Minibinder candidates against PTI1-like tyrosine-protein kinase 2

The target was PTI1-like tyrosine-protein kinase 2 from Mesangiospermae; the sequence used may be one domain of the protein. The binder was a 90-residue helical minibinder.

Target sequence: MPNGSLQHHLHPTSSSRSRVLDWTTRLRIALDCARALEFLHERTSPVVIHRDFKCNNILLDHRCRAKVSDFGMAKIGSDKINGQVLTRVLGTSGYVAPEYASTGKLTTKSDVYSYGVVVLELLTGRSPVDSTRPPGEQSLVSWALPRLTNREKVMEMVDPALQGQYSKKDLVQIAAIAAMCVQSEADYRPLMTDVVQSLIPLVKNPSPTCSINPSKSQHLSITMPAS

Starting binder sequence: NKEEEKIAKEMAKLFAEFLKTFAELKEKKPSEEELDRVRKDIMKDLRKLLSKIRNNKDLSPEFKRQLFQIIFAFFMYVRDFFKELREENQ

A model of the two together, with the target as the first chain:
Amino acid sequence: MPNGSLQHHLHPTSSSRSRVLDWTTRLRIALDCARALEFLHERTSPVVIHRDFKCNNILLDHRCRAKVSDFGMAKIGSDKINGQVLTRVLGTSGYVAPEYASTGKLTTKSDVYSYGVVVLELLTGRSPVDSTRPPGEQSLVSWALPRLTNREKVMEMVDPALQGQYSKKDLVQIAAIAAMCVQSEADYRPLMTDVVQSLIPLVKNPSPTCSINPSKSQHLSITMPAS
Amino acid sequence: NKEEEKIAKEMAKLFAEFLKTFAELKEKKPSEEELDRVRKDIMKDLRKLLSKIRNNKDLSPEFKRQLFQIIFAFFMYVRDFFKELREENQ
Repeated sequence: MPNGSLQHHLHPTSSSRSRVLDWTTRLRIALDCARALEFLHERTSPVVIHRDFKCNNILLDHRCRAKVSDFGMAKIGSDKINGQVLTRVLGTSGYVAPEYASTGKLTTKSDVYSYGVVVLELLTGRSPVDSTRPPGEQSLVSWALPRLTNREKVMEMVDPALQGQYSKKDLVQIAAIAAMCVQSEADYRPLMTDVVQSLIPLVKNPSPTCSINPSKSQHLSITMPAS
Repeated sequence: NKEEEKIAKEMAKLFAEFLKTFAELKEKKPSEEELDRVRKDIMKDLRKLLSKIRNNKDLSPEFKRQLFQIIFAFFMYVRDFFKELREENQ
């Protein structure tokens, strides 16, 4: 992918060679990612759970449209228990849903949590885990959750690289979506189809494209839709 | 418009029924098992409402967004209500 990963744009090394993603582009990336997970959760049979959804697995094309990749850790869900699979815990620190980490019970709601972490990264420019920060601020989720319900504090969380160039109305909406996605109890997390529906009005030219990187889907024995 | 007014009225009626249920739960102080069952039923009804709004082609995308924002806030209210009620019953 010509523009590398979302990781490189949000969490660059000291070289700072990547361009800052503007607000409009960040919202479009959030929608592209939501549509990719909606497809895996709702339009595959059996359901596919990504399990390692994170910024490093989100590739940007030349138009900065997001393509979700790296299905090496993906799991095919069981139809018997609403797609739930009992399996050993795999994933990346800071993105793993709490109930999956503690019980090994993997569901589509585990991906919703990881998506929520990515949305928080898009809003704040902060990494999911940063051990150099004070206690209570090392986990992005732990730091963000108490602030997401306060309009004044939500604005203080916004990535300073955006230089205040964002929509306050849209910020409140996407912050609420992120808060719902990272709820510790999976039952309170939304479906990705509802996340997609909530994001569509926030994005210019929200027309779907294929948000799945086809080169990585072949080991799952699924057919990618034409876009 | 007429369809938007209809959905808003249906939503208000459902929320009023939930608030009545919440008042009954505070008075009766049912078992943890009964609380979890009622919570799950409420969550199921909220998800059905979201699906109904999502699938309604007569609603504008902006109106759907506004309704989803309200419903997501109500999910958080439900979480807080049951968390507080469980703490009071201990």

The target's side of the site was mostly helical. Its helices supplied Lys109, Gln173, Ala176, Ile177, Ala179, Met180, Asp187, Tyr188, Thr193, Asp194, Gln197, Ser198 and Pro201, and its loops added Thr149, Gln183, Glu185, Arg189, Pro190 and Leu191. It therefore mixed oily patches with both acidic and basic side chains. The binder met it with its second and third helices. On helix 2, binder Arg39 and Arg54 formed salt bridges with target Asp187 and Asp194. On helix 3, binder Phe72, Phe75 and Met76 lay against target Met180.

Both the structures and the outcomes below were computed from predicted complexes, judged at the interface, and nothing was measured. Whether any of these designs binds in reality is unknown. Each candidate was compared with the working design, meaning the best one so far.

1. The first candidate carried p.Leu50Ile, on binder helix 2, where Leu50 rested against target Asp194. Given this substitution, the model would expect binding that is greatly diminished, and the working design was kept. Ile50 could not be placed with confidence. Leucine and isoleucine are equally oily and similar in size, so the contacts did not explain so large a loss; the difference in side-chain shape may have mattered.

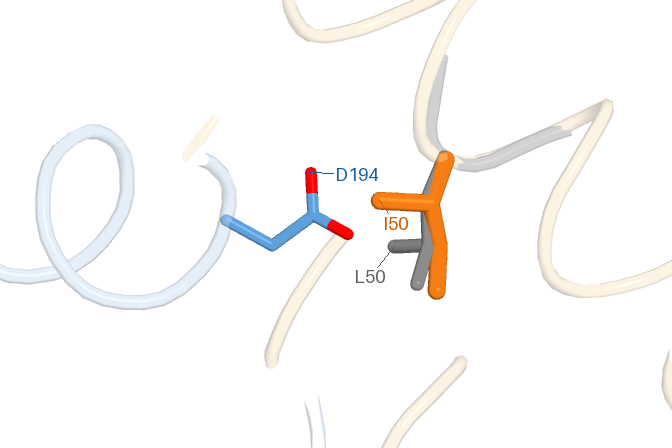
Close-up of p.Leu50Ile near target Asp194, with the old side chain in gray, the new one in orange and the target in blue, the variant being laid onto the earlier design's pose. Each close-up shows one of several predicted models, with close polar atoms joined by dashes; the text follows the consensus of the predictions, so the two can differ.

2. Record for p.Arg39Lys, on binder helix 2, where Arg39 made a salt bridge with target Asp187. Predicted outcome: a large loss of affinity. The working design did not change. Although lysine keeps the positive charge, Lys39 had no reliable position in the model. The likely inference is that charge alone did not suffice here.

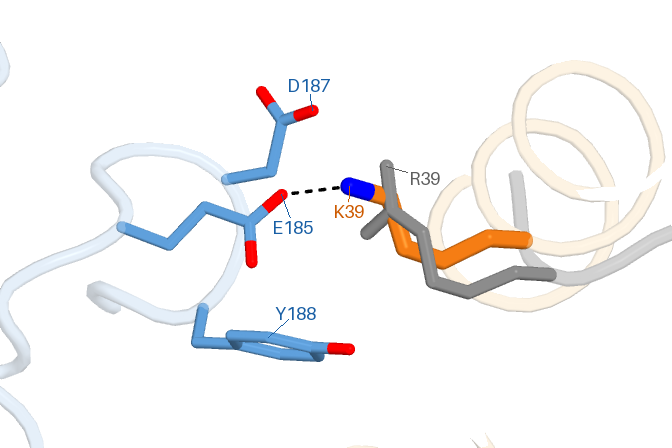
Close-up of p.Arg39Lys beside target Glu185, Asp187 and Tyr188.

3. The p.Arg65Gly variant was built from the working design. On binder helix 3, Arg65 hydrogen-bonded to target Gln173 and touched Pro201 and Leu202, but it also sat close to target Lys169, a like charge. Toward the target, the variant was predicted to be the stronger binder, and it became the working design. Gly65 only grazed Pro201, while the side chain of binder Gln69 gained a hydrogen bond to the backbone of Gln173. Relief of the repulsion from Lys169 probably outweighed the lost contacts.

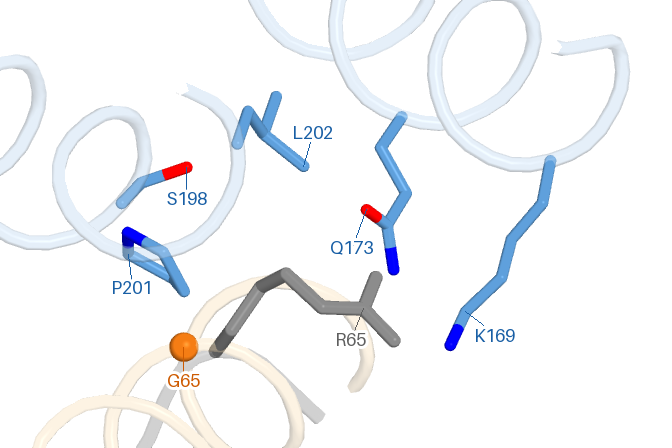
Close-up of p.Arg65Gly near target Lys169, Gln173, Pro201 and Leu202.

4. The next candidate combined p.Met43Val on helix 2, where Met43 lay against target Tyr188, with p.Gln69Ile on helix 3, where Gln69 contacted Gln173 and hydrogen-bonded to its backbone. Relative to the working design, the pair was predicted to strengthen the association with the target, and it was carried forward. Val43 stayed on Tyr188. Ile69 kept Gln173 and reached target Ile177, an oily match that may have helped. Nearby, binder Arg47 gained a hydrogen bond to the backbone of Arg189, Lys64 met Gln197, and Met76 exchanged Gln183 for Thr149. The two substitutions were not separated.

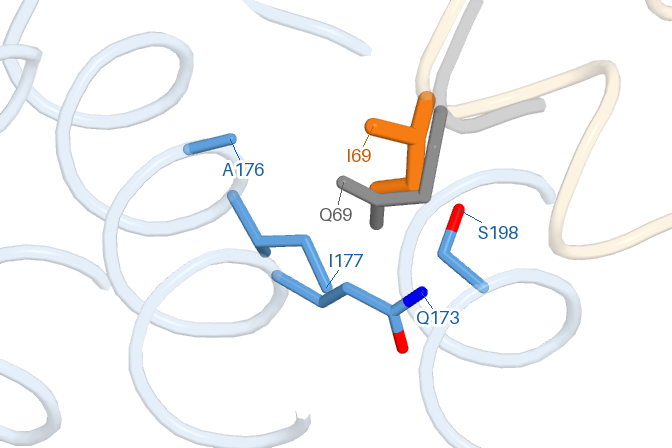
Close-up of p.Gln69Ile among target Gln173, Ala176, Ile177 and Ser198.

5. Three helix 3 substitutions came together: p.Glu62Gln, p.Phe75Leu and p.Arg86Val. Glu62 brushed target Pro201, Phe75 lay on Met180, and Arg86 brushed Glu185. The binder carrying all three was predicted to underperform the working design in binding the target, so it was set aside. Gln62 and Leu75 kept their partners, whereas Val86 had no steady one. Losing a positive charge near Glu185 may have contributed, but the trio could not be untangled.

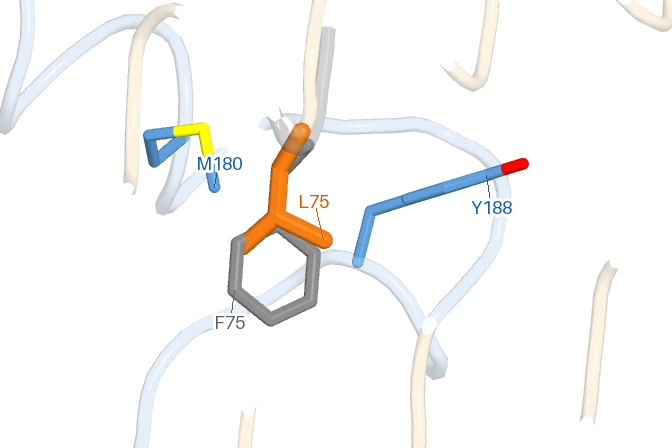
Close-up of p.Phe75Leu beside target Met180 and Tyr188.

6. The p.Phe72His candidate altered the middle of binder helix 3, where Phe72 touched target Ile177, Met180 and Pro190. Given this substitution, the model would expect binding that is severely diminished; the working design stood. His72 held on to Met180 and Pro190 but lost Ile177. Binder Lys64 also left Gln197, and Met76 left Thr149. A more polar ring was probably a poor match for this oily pocket.

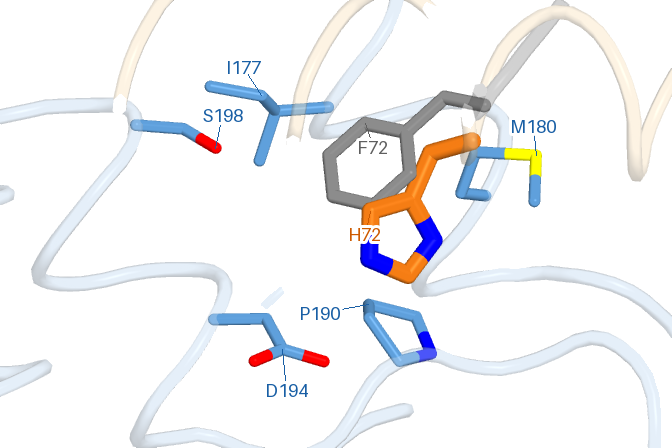
Close-up of p.Phe72His near target Ile177, Met180 and Pro190.

7. Record for p.Ile69Val, on binder helix 3, where Ile69 contacted target Gln173 and Ile177. Predicted outcome: a loss of affinity. The working design was retained. Val69 still met Gln173 but no longer Ile177, and binder Lys64 lost its contact with Gln197. Valine is the smaller side chain, which would explain the missing reach.

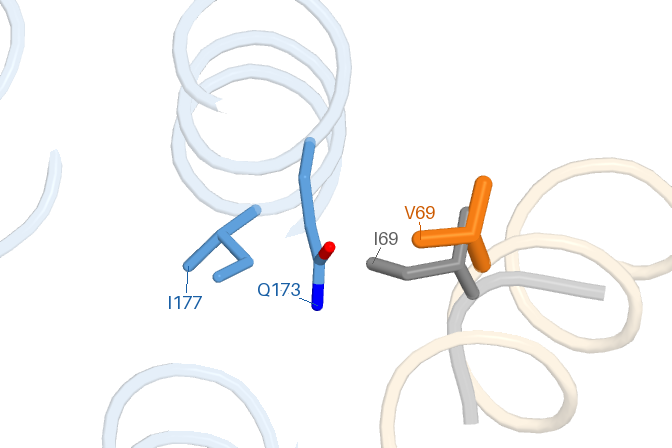
Close-up of p.Ile69Val beside target Gln173 and Ile177.

8. A candidate with p.Leu50Arg and p.Phe75Ile was built from the working design. Leu50 rested on target Asp194, and Phe75 on Met180. Toward the target, it was predicted to be much the weaker binder, and it was not adopted. Arg50 did form a salt bridge with Asp194 and touched Pro190, but Ile75 moved from Met180 to Tyr188. Binder Arg39 gained a hydrogen bond to Tyr188 and Met76 a contact with Gln183; Ile69 lost Ile177, Met76 lost Thr149 and Lys64 lost Gln197. The new salt bridge evidently did not make up for the rest, though the share of each substitution stayed unknown.

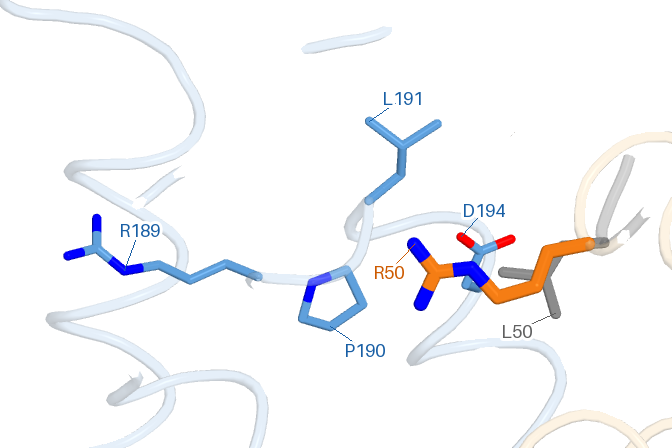
Close-up of p.Leu50Arg among target Arg189, Pro190, Leu191 and Asp194.

9. The p.Phe68Tyr candidate concerned binder helix 3, where Phe68 lay against target Asp194 and Gln197. Relative to the working design, it was predicted not to alter the association with the target appreciably, and the working design was kept. Tyr68 held Gln197 and exchanged Asp194 for Ser198. Binder Lys64 lost Gln197 and Ile69 lost Ile177. The contacts alone did not show why these losses cost so little.

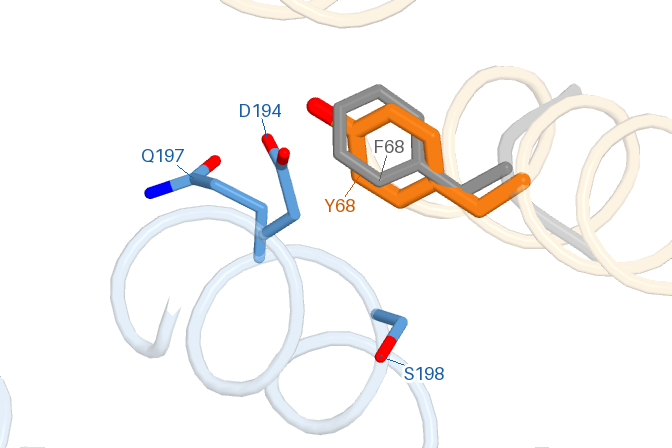
Close-up of p.Phe68Tyr near target Asp194, Gln197 and Ser198.

10. The same position then received p.Phe68Trp, again replacing a ring that touched target Asp194 and Gln197. The binder carrying it was predicted to underperform the working design by a wide margin, and it was dropped. Trp68 kept both partners and added Ser198, while Lys64 and Ile69 suffered the same losses as with tyrosine. Those losses therefore could not account for the drop; the greater bulk of tryptophan is a more likely cause.

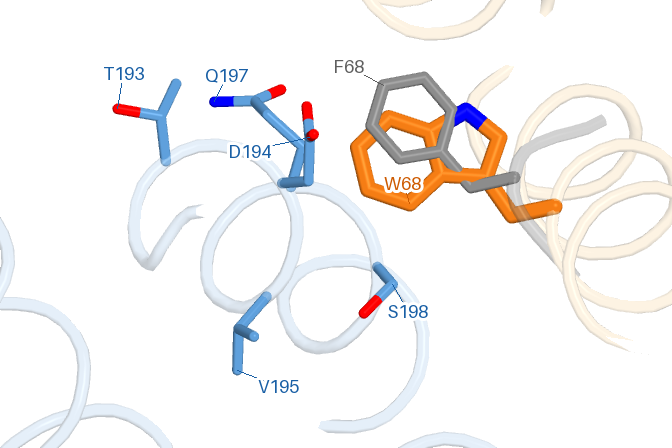
Close-up of p.Phe68Trp near target Asp194, Gln197 and Ser198.

11. The p.Arg54Glu candidate reversed a charge on binder helix 2, where Arg54 touched target Thr193 and made a salt bridge with Asp194. Given this substitution, the model would expect binding that is drastically diminished, and the working design remained in place. Glu54 had no dependable position. A negative side chain facing Asp194 would replace attraction with repulsion, which probably explains the result.

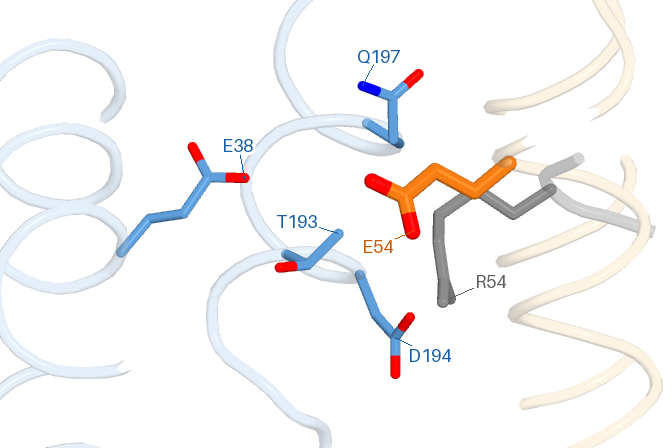
Close-up of p.Arg54Glu near target Thr193, Asp194 and Gln197.

12. Record for p.Gly65Ser with p.Arg79Glu, both on binder helix 3. Gly65 skimmed target Gln197 and Pro201, while Arg79 hydrogen-bonded to Gln183 and also touched Tyr188. Predicted outcome: a large loss of affinity. The working design was unchanged. Neither new side chain could be located with confidence. Reversing the charge at 79 was the more drastic change, but nothing here isolated its effect.

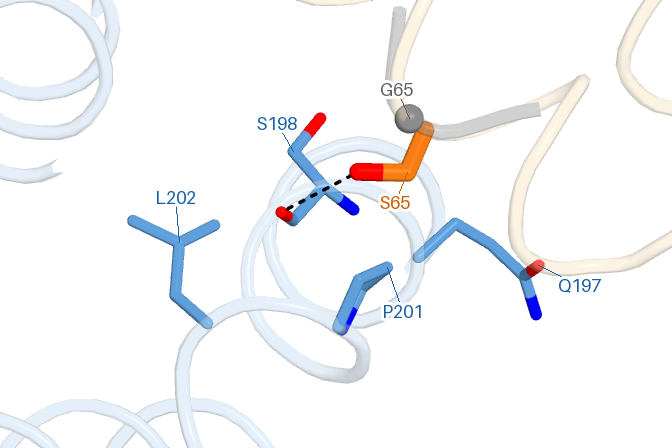
Close-up of p.Gly65Ser near target Gln197, Ser198, Pro201 and Leu202.

13. The p.Arg47His variant was built from the working design. On binder helix 2, Arg47 hydrogen-bonded to the backbone of target Asp187 and Arg189, but lay close to the like-charged Lys109. Toward the target, the variant was predicted to be the stronger binder, and it became the working design. His47 kept only the hydrogen bond to the Asp187 backbone, and binder Val43 gained contact with Asp187. Histidine usually carries less positive charge, so reduced repulsion from Lys109 is a plausible reason.

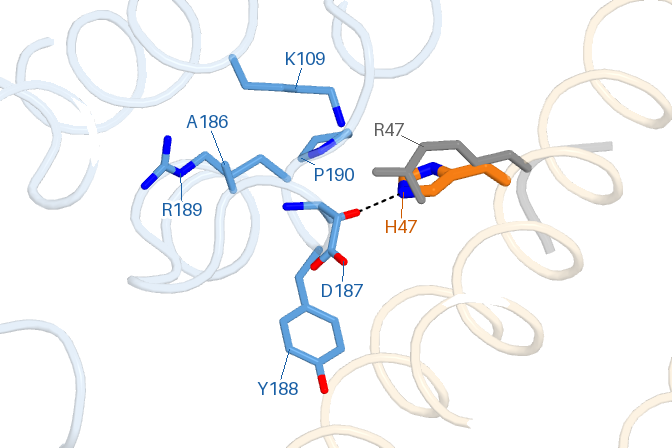
Close-up of p.Arg47His near target Lys109, Asp187, Tyr188 and Arg189.

14. Another helix 3 trio followed: p.Phe68Ile, p.Phe75Met and p.Arg79Ala. Phe68 touched target Asp194 and Gln197, Phe75 touched Met180, and Arg79 hydrogen-bonded to Gln183 and lay on Tyr188. Relative to the working design, the trio was predicted to strengthen the association with the target, and it was carried forward. Ile68 met Gln197 and Ser198, Met75 covered Met180 and Tyr188, and Ala79 kept only Tyr188. Binder Ile69 also reached Ser198, and Phe72 reached Asp194. The broader oily contact of Met75 may have helped, but no single substitution could be credited.

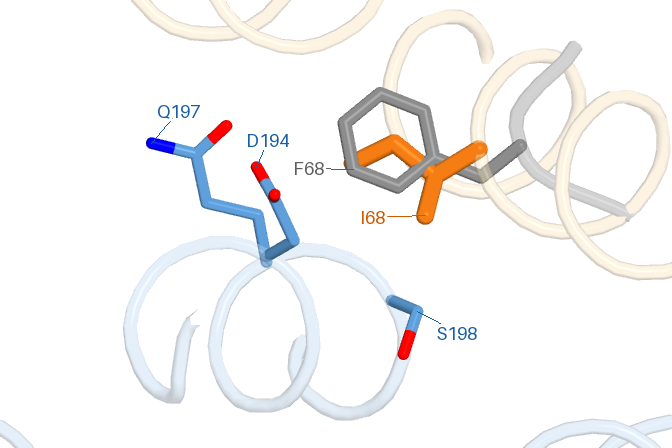
Close-up of p.Phe68Ile near target Asp194, Gln197 and Ser198.

15. The next candidate carried p.Ile68Val, at the helix 3 position where Ile68 touched target Gln197 and Ser198. The binder with this substitution was predicted to roughly match the working design in binding the target, so no change was adopted. Val68 kept both partners and added Asp194. The backbone of binder Pro61 gained a hydrogen bond to Gln197, which Lys64 also touched. Why these additions brought no clear gain was not evident from the contacts.

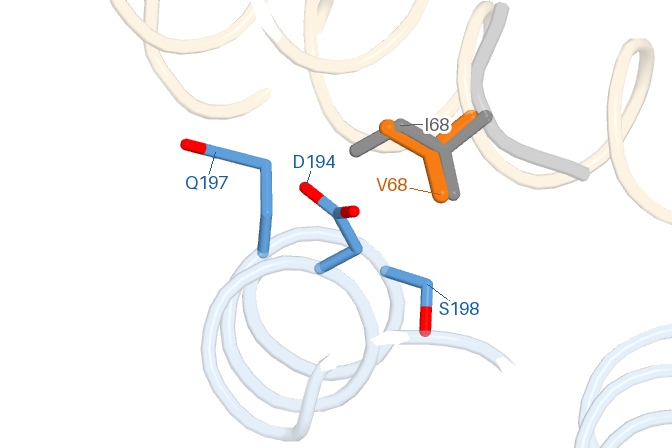
Close-up of p.Ile68Val near target Asp194, Gln197 and Ser198.

16. Two substitutions on binder helix 1, p.Glu4Asp and p.Ile7Met, were tried together; neither original residue had a steady contact with the target. Given this pair, the model would expect binding that is essentially unaltered, and the working design was kept. Asp4 and Met7 also stayed clear of the target, although binder Met76 gained a contact with Ala179. The distance from the interface probably explains the small effect.

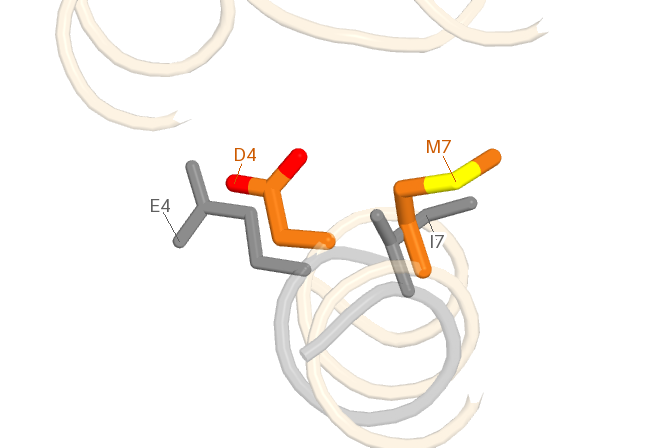
Close-up of p.Glu4Asp and p.Ile7Met on the binder, with no target residue close enough to be drawn.

17. Record for p.Arg39Phe, on binder helix 2, where Arg39 made a salt bridge with target Asp187 and touched Tyr188. Predicted outcome: a large loss of affinity. The substitution was not adopted. Phe39 stayed on Tyr188 but could not pair with the charge of Asp187, a likely reason for the drop. Binder Arg54 gained Leu191 and Met76 gained Ala179, while Val43 lost Asp187, Leu50 lost Asp194 and Ile69 lost Ile177.

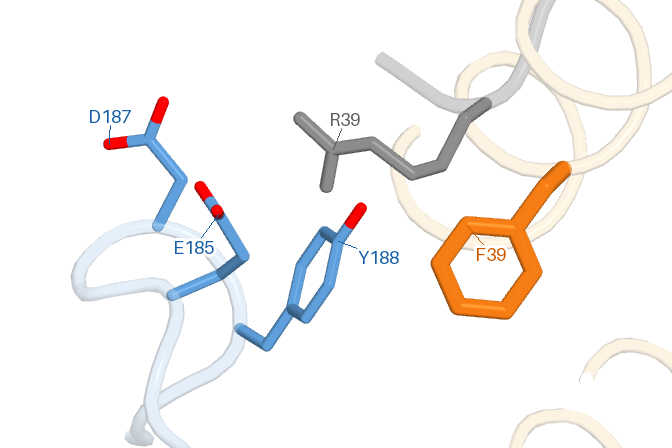
Close-up of p.Arg39Phe near target Glu185, Asp187 and Tyr188.

The best design overall was therefore the one reached with p.Phe68Ile, p.Phe75Met and p.Arg79Ala, on top of p.Arg65Gly, p.Met43Val, p.Gln69Ile and p.Arg47His. It was predicted to bind far better than the starting design.

Final binder sequence: NKEEEKIAKEMAKLFAEFLKTFAELKEKKPSEEELDRVRKDIVKDLHKLLSKIRNNKDLSPEFKGQLIIIIFAFMMYVADFFKELREENQ

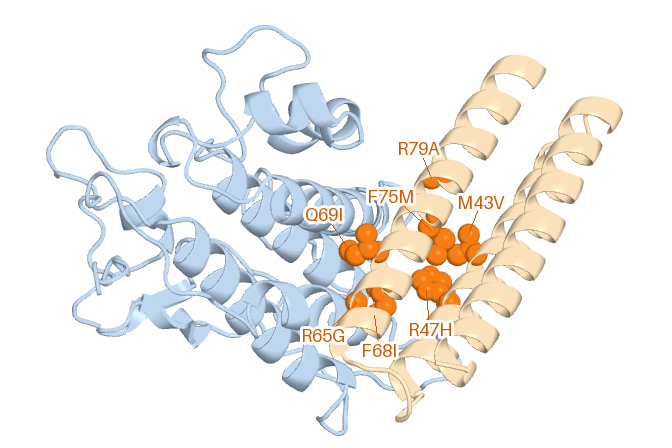
The whole final complex, with the target in pale blue, the binder in pale orange and the side chains that differ from the start as orange spheres.

What this target wants from a binder

On helix 2, the predictions favored arginine at binder positions 39 and 54, facing target Asp187 and Asp194. At 39, neither lysine nor phenylalanine was an adequate substitute, and at 54 a negative charge was strongly disfavored. Leucine was favored at 50: isoleucine fared far worse, as did arginine, though the latter was tested only alongside a change at 75. Histidine was preferred to arginine at 47, near target Lys109. Valine at 43 was acceptable, but its own contribution was never isolated.

On helix 3, the predictions favored phenylalanine at 72 against target Ile177, Met180 and Pro190, and isoleucine rather than the shorter valine at 69. Position 68 tolerated phenylalanine or tyrosine, and later isoleucine or valine, but not tryptophan. Glycine at 65 was favored over arginine near target Lys169. Methionine at 75 and alanine at 79 belonged to a successful combination, so their separate merits remain uncertain.

Overall, the predictions favored oily side chains of fitting size over target Ile177 and Met180, and arginines opposite the target's acidic residues. They advised against extra positive charge beside Lys109 or Lys169, negative charge facing Asp194, and excess bulk at 68. A new salt bridge was no guarantee of a gain, as the arginine at 50 showed.